Mutations in a nanobody designed against a DUF1579 domain-containing protein

Target, a DUF1579 domain-containing protein from Pseudomonadota: MKLLGFLEGRWSGTAPDGSIFYEAYDRPDAFTLRSRRYKDARFAEETDGSVVSLKNGQITSTWGKYVWRATGVSDGFASFEPVNAPSAFAWRRIDADTVEVTQKWTDEKGLVQSYALELRRVR

Starting nanobody binder and first template, numbered sequentially: QVQLQESGGGLVQAGGSLRLSCAASGRGFEFYTMGWYRQAPGKERELVATISDSGSTNYADSVRGRFTIARDNAKNTVYLQMNSLNPEDTAVYYCNARVELYWGLGTATYWGQGTQVTVSS

A model of the two together, with the target as the first chain:
């Protein structure tokens, strides 16, 4: 779990539809990375949340009904494959203030679709 | 990955009934909003009915009261019961699945290849 420490802090990003989103990550304990979505840049009103947990040697991510399992975790990198979710995702640290988020999924024709976006740290 | 396969189309006389089925393969059917769309020759594809992951339904005005959408999550299948058919219902009917991606950052949409429904007078 401490290999995920590069995610801690406050971030903003641009969603695929062009909207701006705000999220913050913290570690309430040694086994948990908690992420929270906020209404705006004041980080005062939480609108959503997700949890990354280490249990029984497995790292899982949950958001609502969606579940992922980590398939790779290293310094500044974490990748997740769906257990019960429509896509895979990954985090990659670009620098101290920038994290890239990628998503991948397979369409009905069997073709891999993907996109990337950046989280920018908010100080 | 999700693949959708429609069945149950065919030729029927006006006033008759048909039941369309759409079988989904892959994981996560319980998270999808499922739908039926149709496209008549020379027209744009139009919504017929949707059913959300929680079972909430929506219908086009032209089919309300005649068509019923239902889902069976145990069989990964959505159905369209079409009653009181008329020639204007003649079209290719397409199954559709829609789902939010990680953190709601984007949406995936999947289509079937369609099944022909022909209503004769």
């Amino acid at each position: 779990m401490k290999l995920l420490g590069f995610l801690e802090g406050r971030w903003s990003g641009t969603a695929p539809d062009g909207s701006i989103f705000y999220e913050a990550y913290d570690r309430p304990d040694a086994f948990t990375l908690r992420s929270r979505r906020y209404k705006d840049a004041r980080f005062a009103e939480e609108t959503d949340g997700s949890v990354v947990s280490l249990k029984n040697g497995q790292i899982t991510s949950t958001w609502g009904k969606y579940v992922w399992r980590a398939t790779g975790v290293s310094d500044g990198f974490a990748s997740f494959e769906p257990v019960n979710a429509p896509s895979a995702f990954a985090w990659r640290r670009i620098d101290a203030d920038t994290v890239e988020v990628t998503q991948k999924w397979t369409d009905e024709k069997g073709l891999v679709q993907s996109y990337a976006l950046e989280l920018r740290r908010v100080r | 990955q999700v693949q959708l396969q429609e069945s149950g189309g065919g030729l029927v006389q006006a006033g008759g009934s048909l039941r369309l089925s759409c079988a989904a393969s892959g994981r996560g059917f319980e998270f999808y909003t499922m739908g039926w769309y149709r496209q008549a020759p020379g027209k744009e594809r139009e919504l017929v009915a949707t059913i959300s992951d929680s079972g909430s339904t929506n219908y086009a005005d032209s089919v309300r009261g005649r068509f019923t959408i239902a889902r069976d999550n145990a069989k990964n299948t959505v159905y369209l019961q079409m009653n009181s058919l008329n020639p204007e219902d003649t079209a290719v009917y397409y199954c559709n699945a829609r789902v939010e991606l990680y953190w709601g950052l984007g949406t995936a949409t999947y289509w079937g290849q369609g099944t022909q429904v022909t209503v004769s007078s």

All structures are computed, and every binding effect is a prediction drawn from them, not a measurement.

(1) The binder's CDR3 receives p.Gly106Ser + p.Ala108Gln + p.Thr109Leu. Ala108 rests on target Trp105, Gly106 grazes target Pro16 and Tyr115, and Thr109 grazes target Glu108. With these mutations, the binder is predicted to hold the target far less firmly. No reliable pose emerges; larger side chains may crowd the loop, but none can be blamed individually.

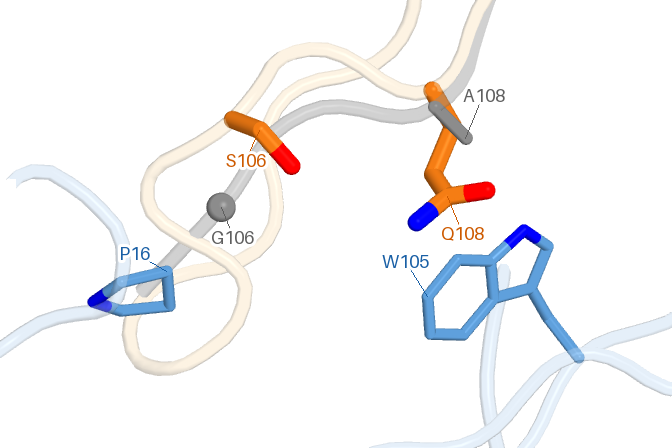
Binder p.Gly106Ser + p.Ala108Gln on the template's pose, with old side chains gray, new ones orange, and target Pro16 and Trp105 blue. Throughout, dashed lines are the polar contacts of just the one model drawn; a bond that most other predictions lack is treated as absent in the text.

(2) This design carries p.Gly28Leu + p.Tyr102Lys + p.Trp103Tyr. Binder Gly28 has no steady partner, Tyr102 lies against target Trp68, Phe89, Val101 and Gln103, and binder Trp103 covers a patch including target Ser35, Arg37, Ser50 and Trp63. Once the mutations are introduced, the modeled interaction weakens sharply. Placement is uncertain; burying lysine among nonpolar residues is one possible cost.

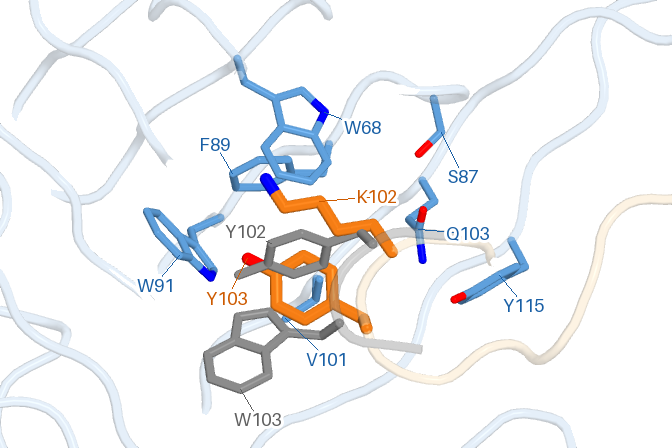
Binder p.Tyr102Lys + p.Trp103Tyr on the template's pose, with target Trp68, Phe89 and Trp91.

(3) Mutation p.Gly106Phe replaces the glycine skimming target Pro16 and Tyr115. Swapping it in is expected to leave a weaker binder. The complex is not confidently modeled, perhaps because the loop needs glycine's small size or flexibility.

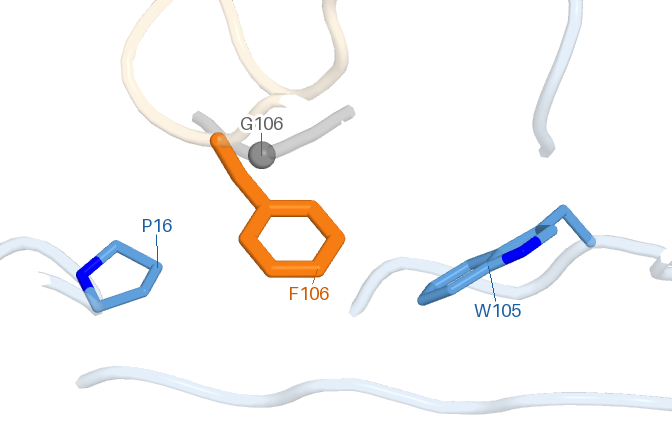
Binder p.Gly106Phe with target Pro16 and Trp105.

(4) In CDR1, p.Gly28Leu alone replaces a residue without lasting target contact. According to the model, it likely enhances binding, and this design becomes the template. Leu28 settles against target Asn84, Ala85 and Pro86, probably burying nonpolar surface that glycine cannot reach. Binder Trp103 also gains a hydrogen bond to target Ser50.

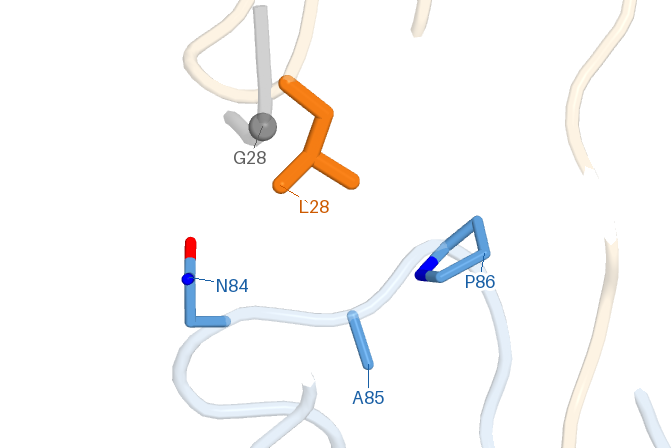
Binder p.Gly28Leu with target Asn84, Ala85 and Pro86.

(5) Mutation p.Val99Pro alters a CDR3 valine resting on target Pro86. When it comes to this change, predicted binding gets much worse. No dependable pose results; proline may distort the backbone leading into the loop.

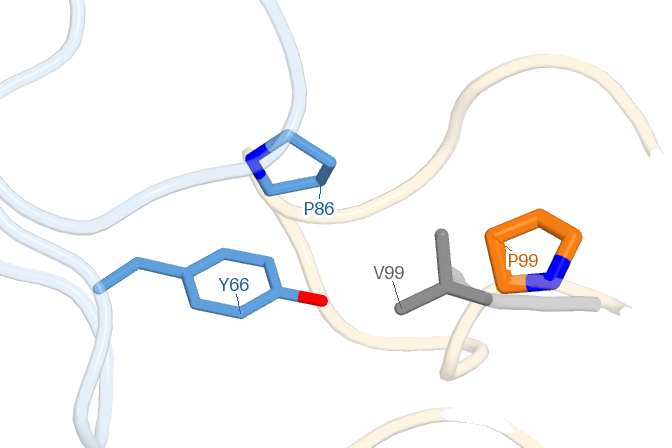
Binder p.Val99Pro on the template's pose, with target Tyr66 and Pro86.

(6) Mutation p.Tyr102Phe removes the hydroxyl from the ring lying against target Trp68, Phe89, Val101 and Gln103. With it, the binder is predicted to grip far less firmly. The pose is uncertain, and the contacts offer no explanation, since the tyrosine's hydrogen bond to target Gln103 uses its backbone.

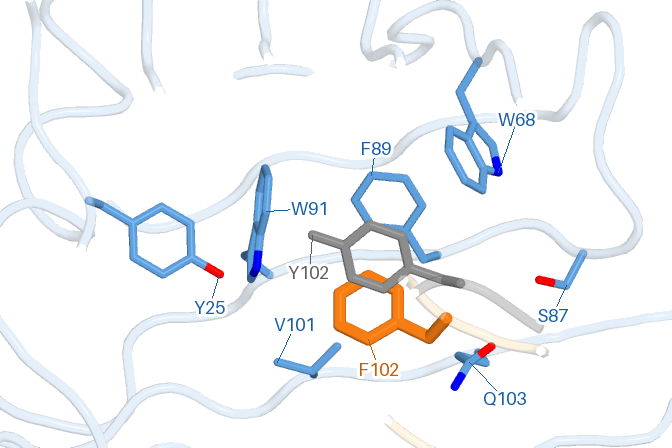
Binder p.Tyr102Phe with target Trp68, Phe89, Val101 and Gln103.

(7) CDR3 receives p.Trp103Glu + p.Gly104Asn + p.Leu105Arg. Binder Trp103 touches target residues including Glu23, Arg37 and Trp63, Gly104 brushes that same Trp63, and Leu105 meets target Phe21 and Leu117. Once these are introduced, the computed interaction weakens. Binder Glu103 forms a salt bridge with target Arg37, and Arg105 with target Glu23, while Asn104 leans on target Trp63. Each new charge also sits near a like charge in that target pair, which may offset the bridges.

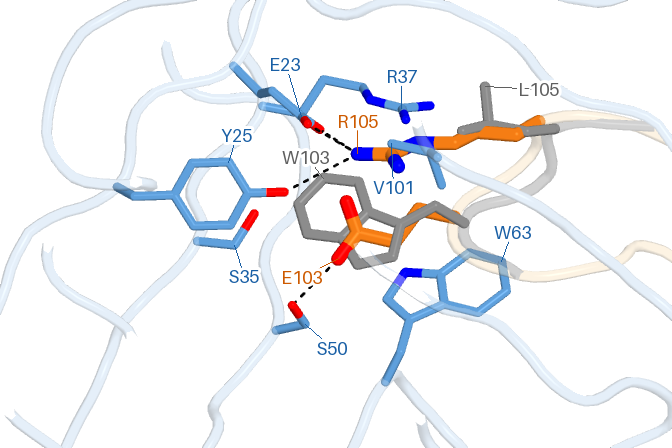
Binder p.Trp103Glu + p.Leu105Arg with target Glu23, Tyr25, Arg37 and Trp63.

(8) Mutation p.Tyr110Gln replaces a CDR3 ring touching target Trp105 and Asp107. Swapping it in should leave, by prediction, about as good a binder, and the template is unchanged. Gln110 contacts target Glu108 instead, and a new salt bridge from binder Asp53 to target Lys65 may balance losses elsewhere.

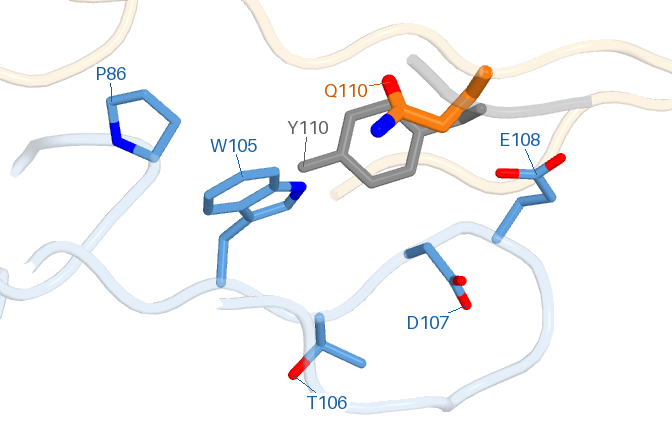
Binder p.Tyr110Gln with target Trp105, Asp107 and Glu108.

(9) Mutation p.Tyr102Leu revisits the ring beside target Trp68, Phe89, Val101 and Gln103. From the model, it likely has little effect on binding, and the template keeps tyrosine. Leu102 retains these partners except Val101, along with the backbone hydrogen bond. Neither ring nor hydroxyl seems essential, leaving the phenylalanine result unexplained.

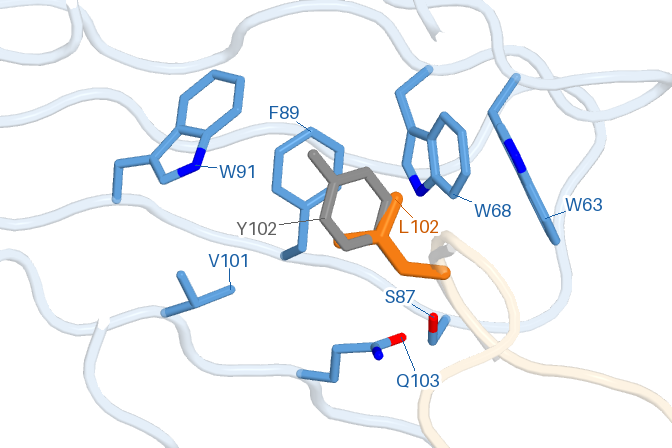
Binder p.Tyr102Leu with target Trp68, Phe89 and Gln103.

(10) This design combines p.Leu28Ala + p.Tyr102Pro + p.Trp103Lys. The old residues cover target Asn84 to Pro86, the Trp68 and Phe89 patch, and the Glu23 and Trp63 region, respectively. For this combination, predicted binding gets much worse. No trustworthy pose is found. Proline lacks a backbone hydrogen donor and alanine offers less surface, either of which could contribute.

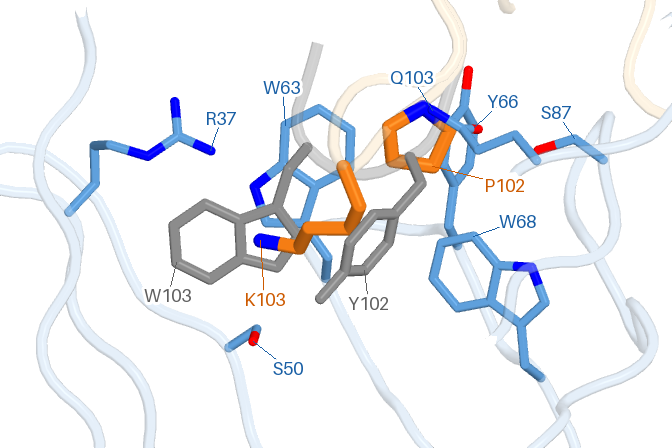
Binder p.Tyr102Pro + p.Trp103Lys on the template's pose, with target Arg37, Trp63, Trp68 and Gln103.

(11) CDR3 receives p.Glu100Arg + p.Trp103Lys. The Glu100 backbone hydrogen-bonds to target Tyr66, while binder Trp103 lies among target Glu23, Ser35, Arg37, Ser50 and Trp63. With both mutations, the binder is predicted to hold more firmly and becomes the template. Arg100 keeps the backbone bond and adds contact with target Trp63. Lys103 forms a salt bridge with target Glu23 and hydrogen bonds with target Tyr25 and Ser35, despite the like charge of target Arg37 nearby. Either mutation could supply the gain.

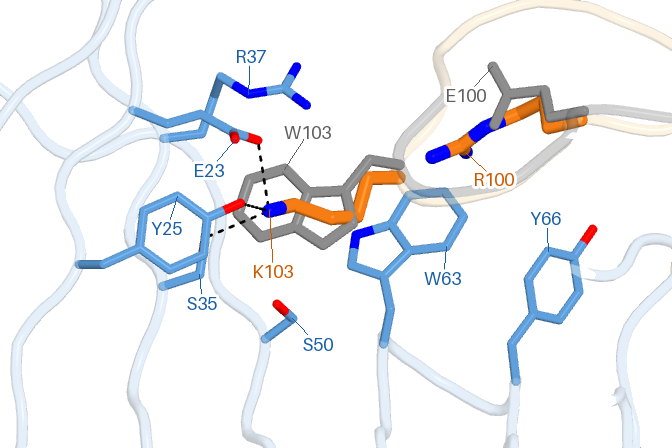
Binder p.Glu100Arg + p.Trp103Lys with target Glu23, Tyr25, Ser35, Trp63 and Tyr66.

(12) Mutation p.Lys103Gly removes the side chain bonded to target Glu23, Tyr25 and Ser35. Once it is introduced, the modeled interaction persists at about the same strength, and the template keeps lysine. Gly103 retains only the backbone hydrogen bond to target Arg37. Lysine's bonds may therefore do little more than repay the cost of burying a charge near that arginine.

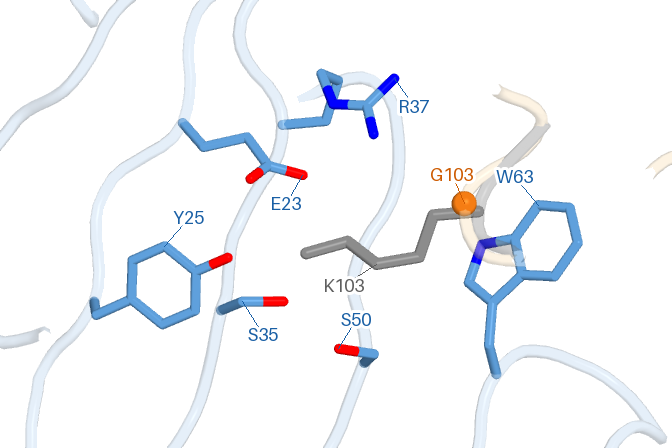
Binder p.Lys103Gly with target Glu23, Tyr25, Ser35 and Arg37.

(13) The pair p.Arg100Glu + p.Lys103Leu replaces the arginine on target Trp63 and the lysine paired with target Glu23. Swapping these in is expected to give a weaker binder. Both backbone bonds survive and Leu103 touches target Trp63, but the arginine's packing and lysine's side-chain bonds disappear. Since glycine is tolerated at 103, losing Arg100 is a plausible cause, though it is not isolated.

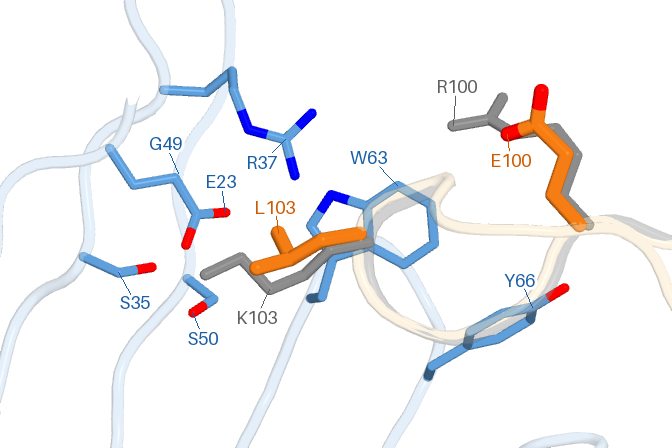
Binder p.Arg100Glu + p.Lys103Leu with target Glu23, Arg37, Trp63 and Tyr66.

(14) Mutation p.Val99Asn puts an amide where valine meets target Pro86. By the model's account, it likely diminishes binding greatly. The binder has no settled placement. Together with the proline result, this suggests that valine's nonpolar, branched shape supports both the contact and the loop.

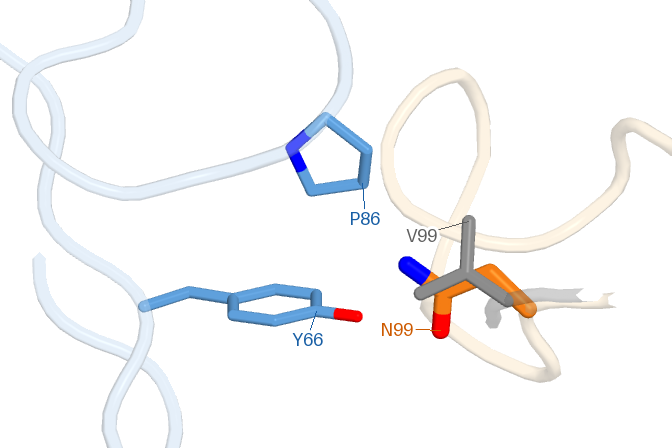
Binder p.Val99Asn on the template's pose, with target Tyr66 and Pro86.

(15) This design carries p.Phe31Val + p.Gly106Ser + p.Tyr110Leu. CDR1 Phe31 lies on target Lys65 and Tyr66, Gly106 skims target Pro16 and Tyr115, and Tyr110 touches target Asp107. As for these mutations, computed binding gets far worse. No convincing pose appears; lost aromatic packing or a less flexible loop could be responsible.

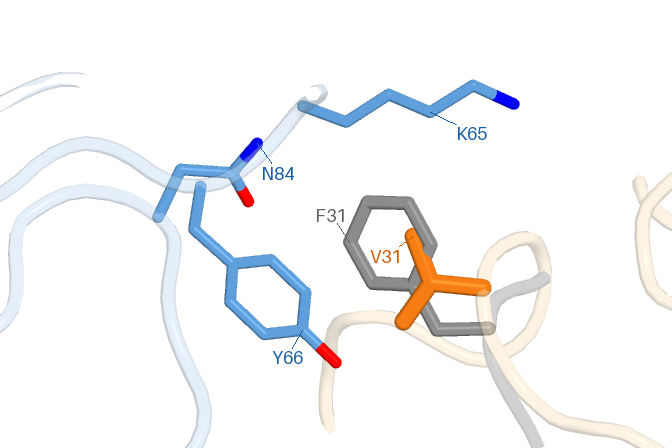
Binder p.Phe31Val with target Lys65, Tyr66 and Asn84.

(16) CDR3 receives p.Leu101Ser + p.Lys103Thr. Leu101 nestles against target Pro86, Gln103 and Trp105, and Lys103 pairs with target Glu23. With these changes, the predicted hold is far looser. The arrangement is uncertain. Because the lysine side chain appears dispensable, lost leucine packing is the likelier cause, although threonine may also fit poorly.

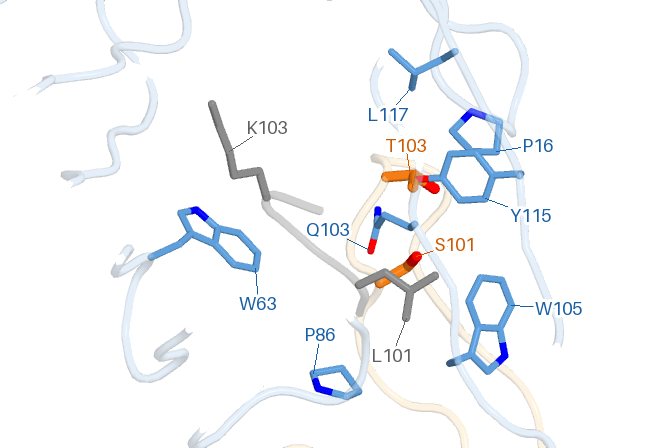
Binder p.Leu101Ser + p.Lys103Thr on the template's pose, with target Trp63, Pro86, Gln103 and Trp105.

(17) This design combines p.Arg27Asn + p.Leu105Trp + p.Thr109Arg. CDR1 Arg27 hydrogen-bonds to the backbone of target Val83, Leu105 meets target Phe21 and Leu117, and Thr109 grazes target Glu108. Once these are introduced, the modeled interaction strengthens, and the design becomes the template. Binder Trp105 keeps leucine's packing partners and extends across target Ala15, Glu23, Arg37, Val101, Tyr115 and Leu119, whereas Asn27 and Arg109 make only glancing contact. Fuller occupation of this largely nonpolar site may help, but the mutations are not tested separately.

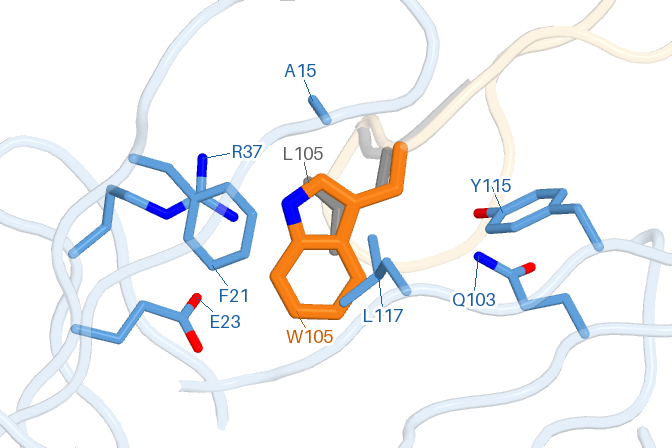
Binder p.Leu105Trp with target Ala15, Phe21, Tyr115 and Leu117.

(18) This design carries p.Asn27Ser + p.Leu101Asn + p.Tyr102Met. Asn27 brushes target Val83 and Asn84, Leu101 rests on target Pro86 and Trp105, and Tyr102 meets target Trp63, Trp68, Phe89 and Gln103. Swapping these in is predicted to leave a much weaker binder. No reliable complex forms in the model; as in design 16, a polar residue at 101 may suit its nonpolar neighbors poorly.

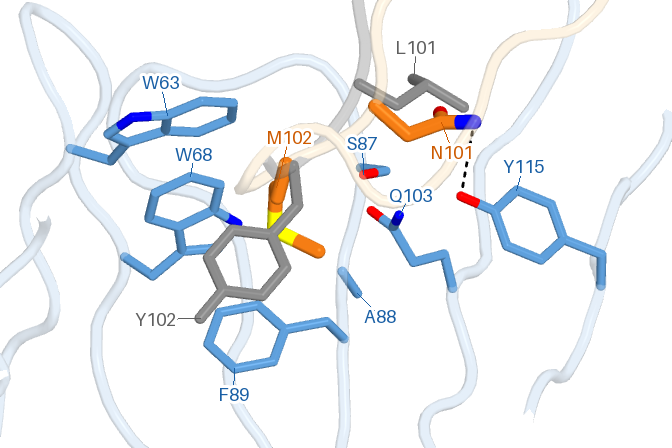
Binder p.Leu101Asn + p.Tyr102Met with target Trp63, Trp68, Phe89 and Gln103.

Design 17 is the best overall, with a confidently modeled interface and far better predicted binding than the start. It carries p.Arg27Asn + p.Gly28Leu + p.Glu100Arg + p.Trp103Lys + p.Leu105Trp + p.Thr109Arg.

Final sequence: QVQLQESGGGLVQAGGSLRLSCAASGNLFEFYTMGWYRQAPGKERELVATISDSGSTNYADSVRGRFTIARDNAKNTVYLQMNSLNPEDTAVYYCNARVRLYKGWGTARYWGQGTQVTVSS

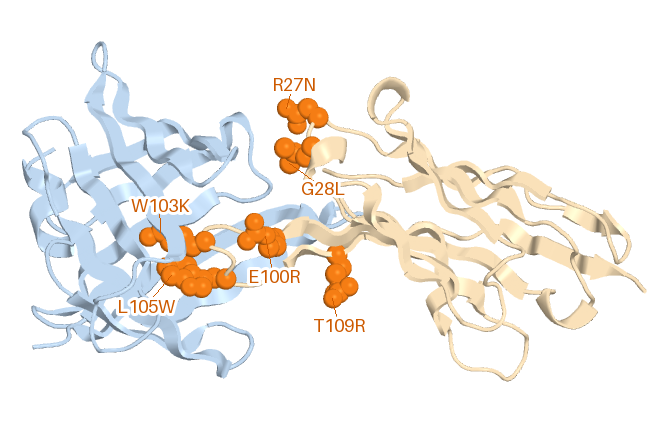
The final complex, with the target pale blue, the binder pale orange, and side chains differing from the start as orange spheres.

The predictions favor an interface carried by binder residues 99 to 105, supported by CDR1. Nonpolar Leu28, Val99 and Leu101 gather around target Pro86, and Phe31 covers target Lys65 and Tyr66. Tyrosine or leucine at 102 suits target Trp68 and Phe89. Arginine at 100, against target Trp63, and tryptophan at 105, against target Phe21 and Leu117, are favored within the combinations tried. Position 103 accepts lysine or glycine, both keeping a backbone bond to target Arg37, and 110 tolerates glutamine.

The predictions disfavor proline or asparagine at binder position 99 and phenylalanine at 102 or 106. Less directly, combined mutations argue against polar residues at 101, serine at 106, and glutamate at 103 together with arginine at 105.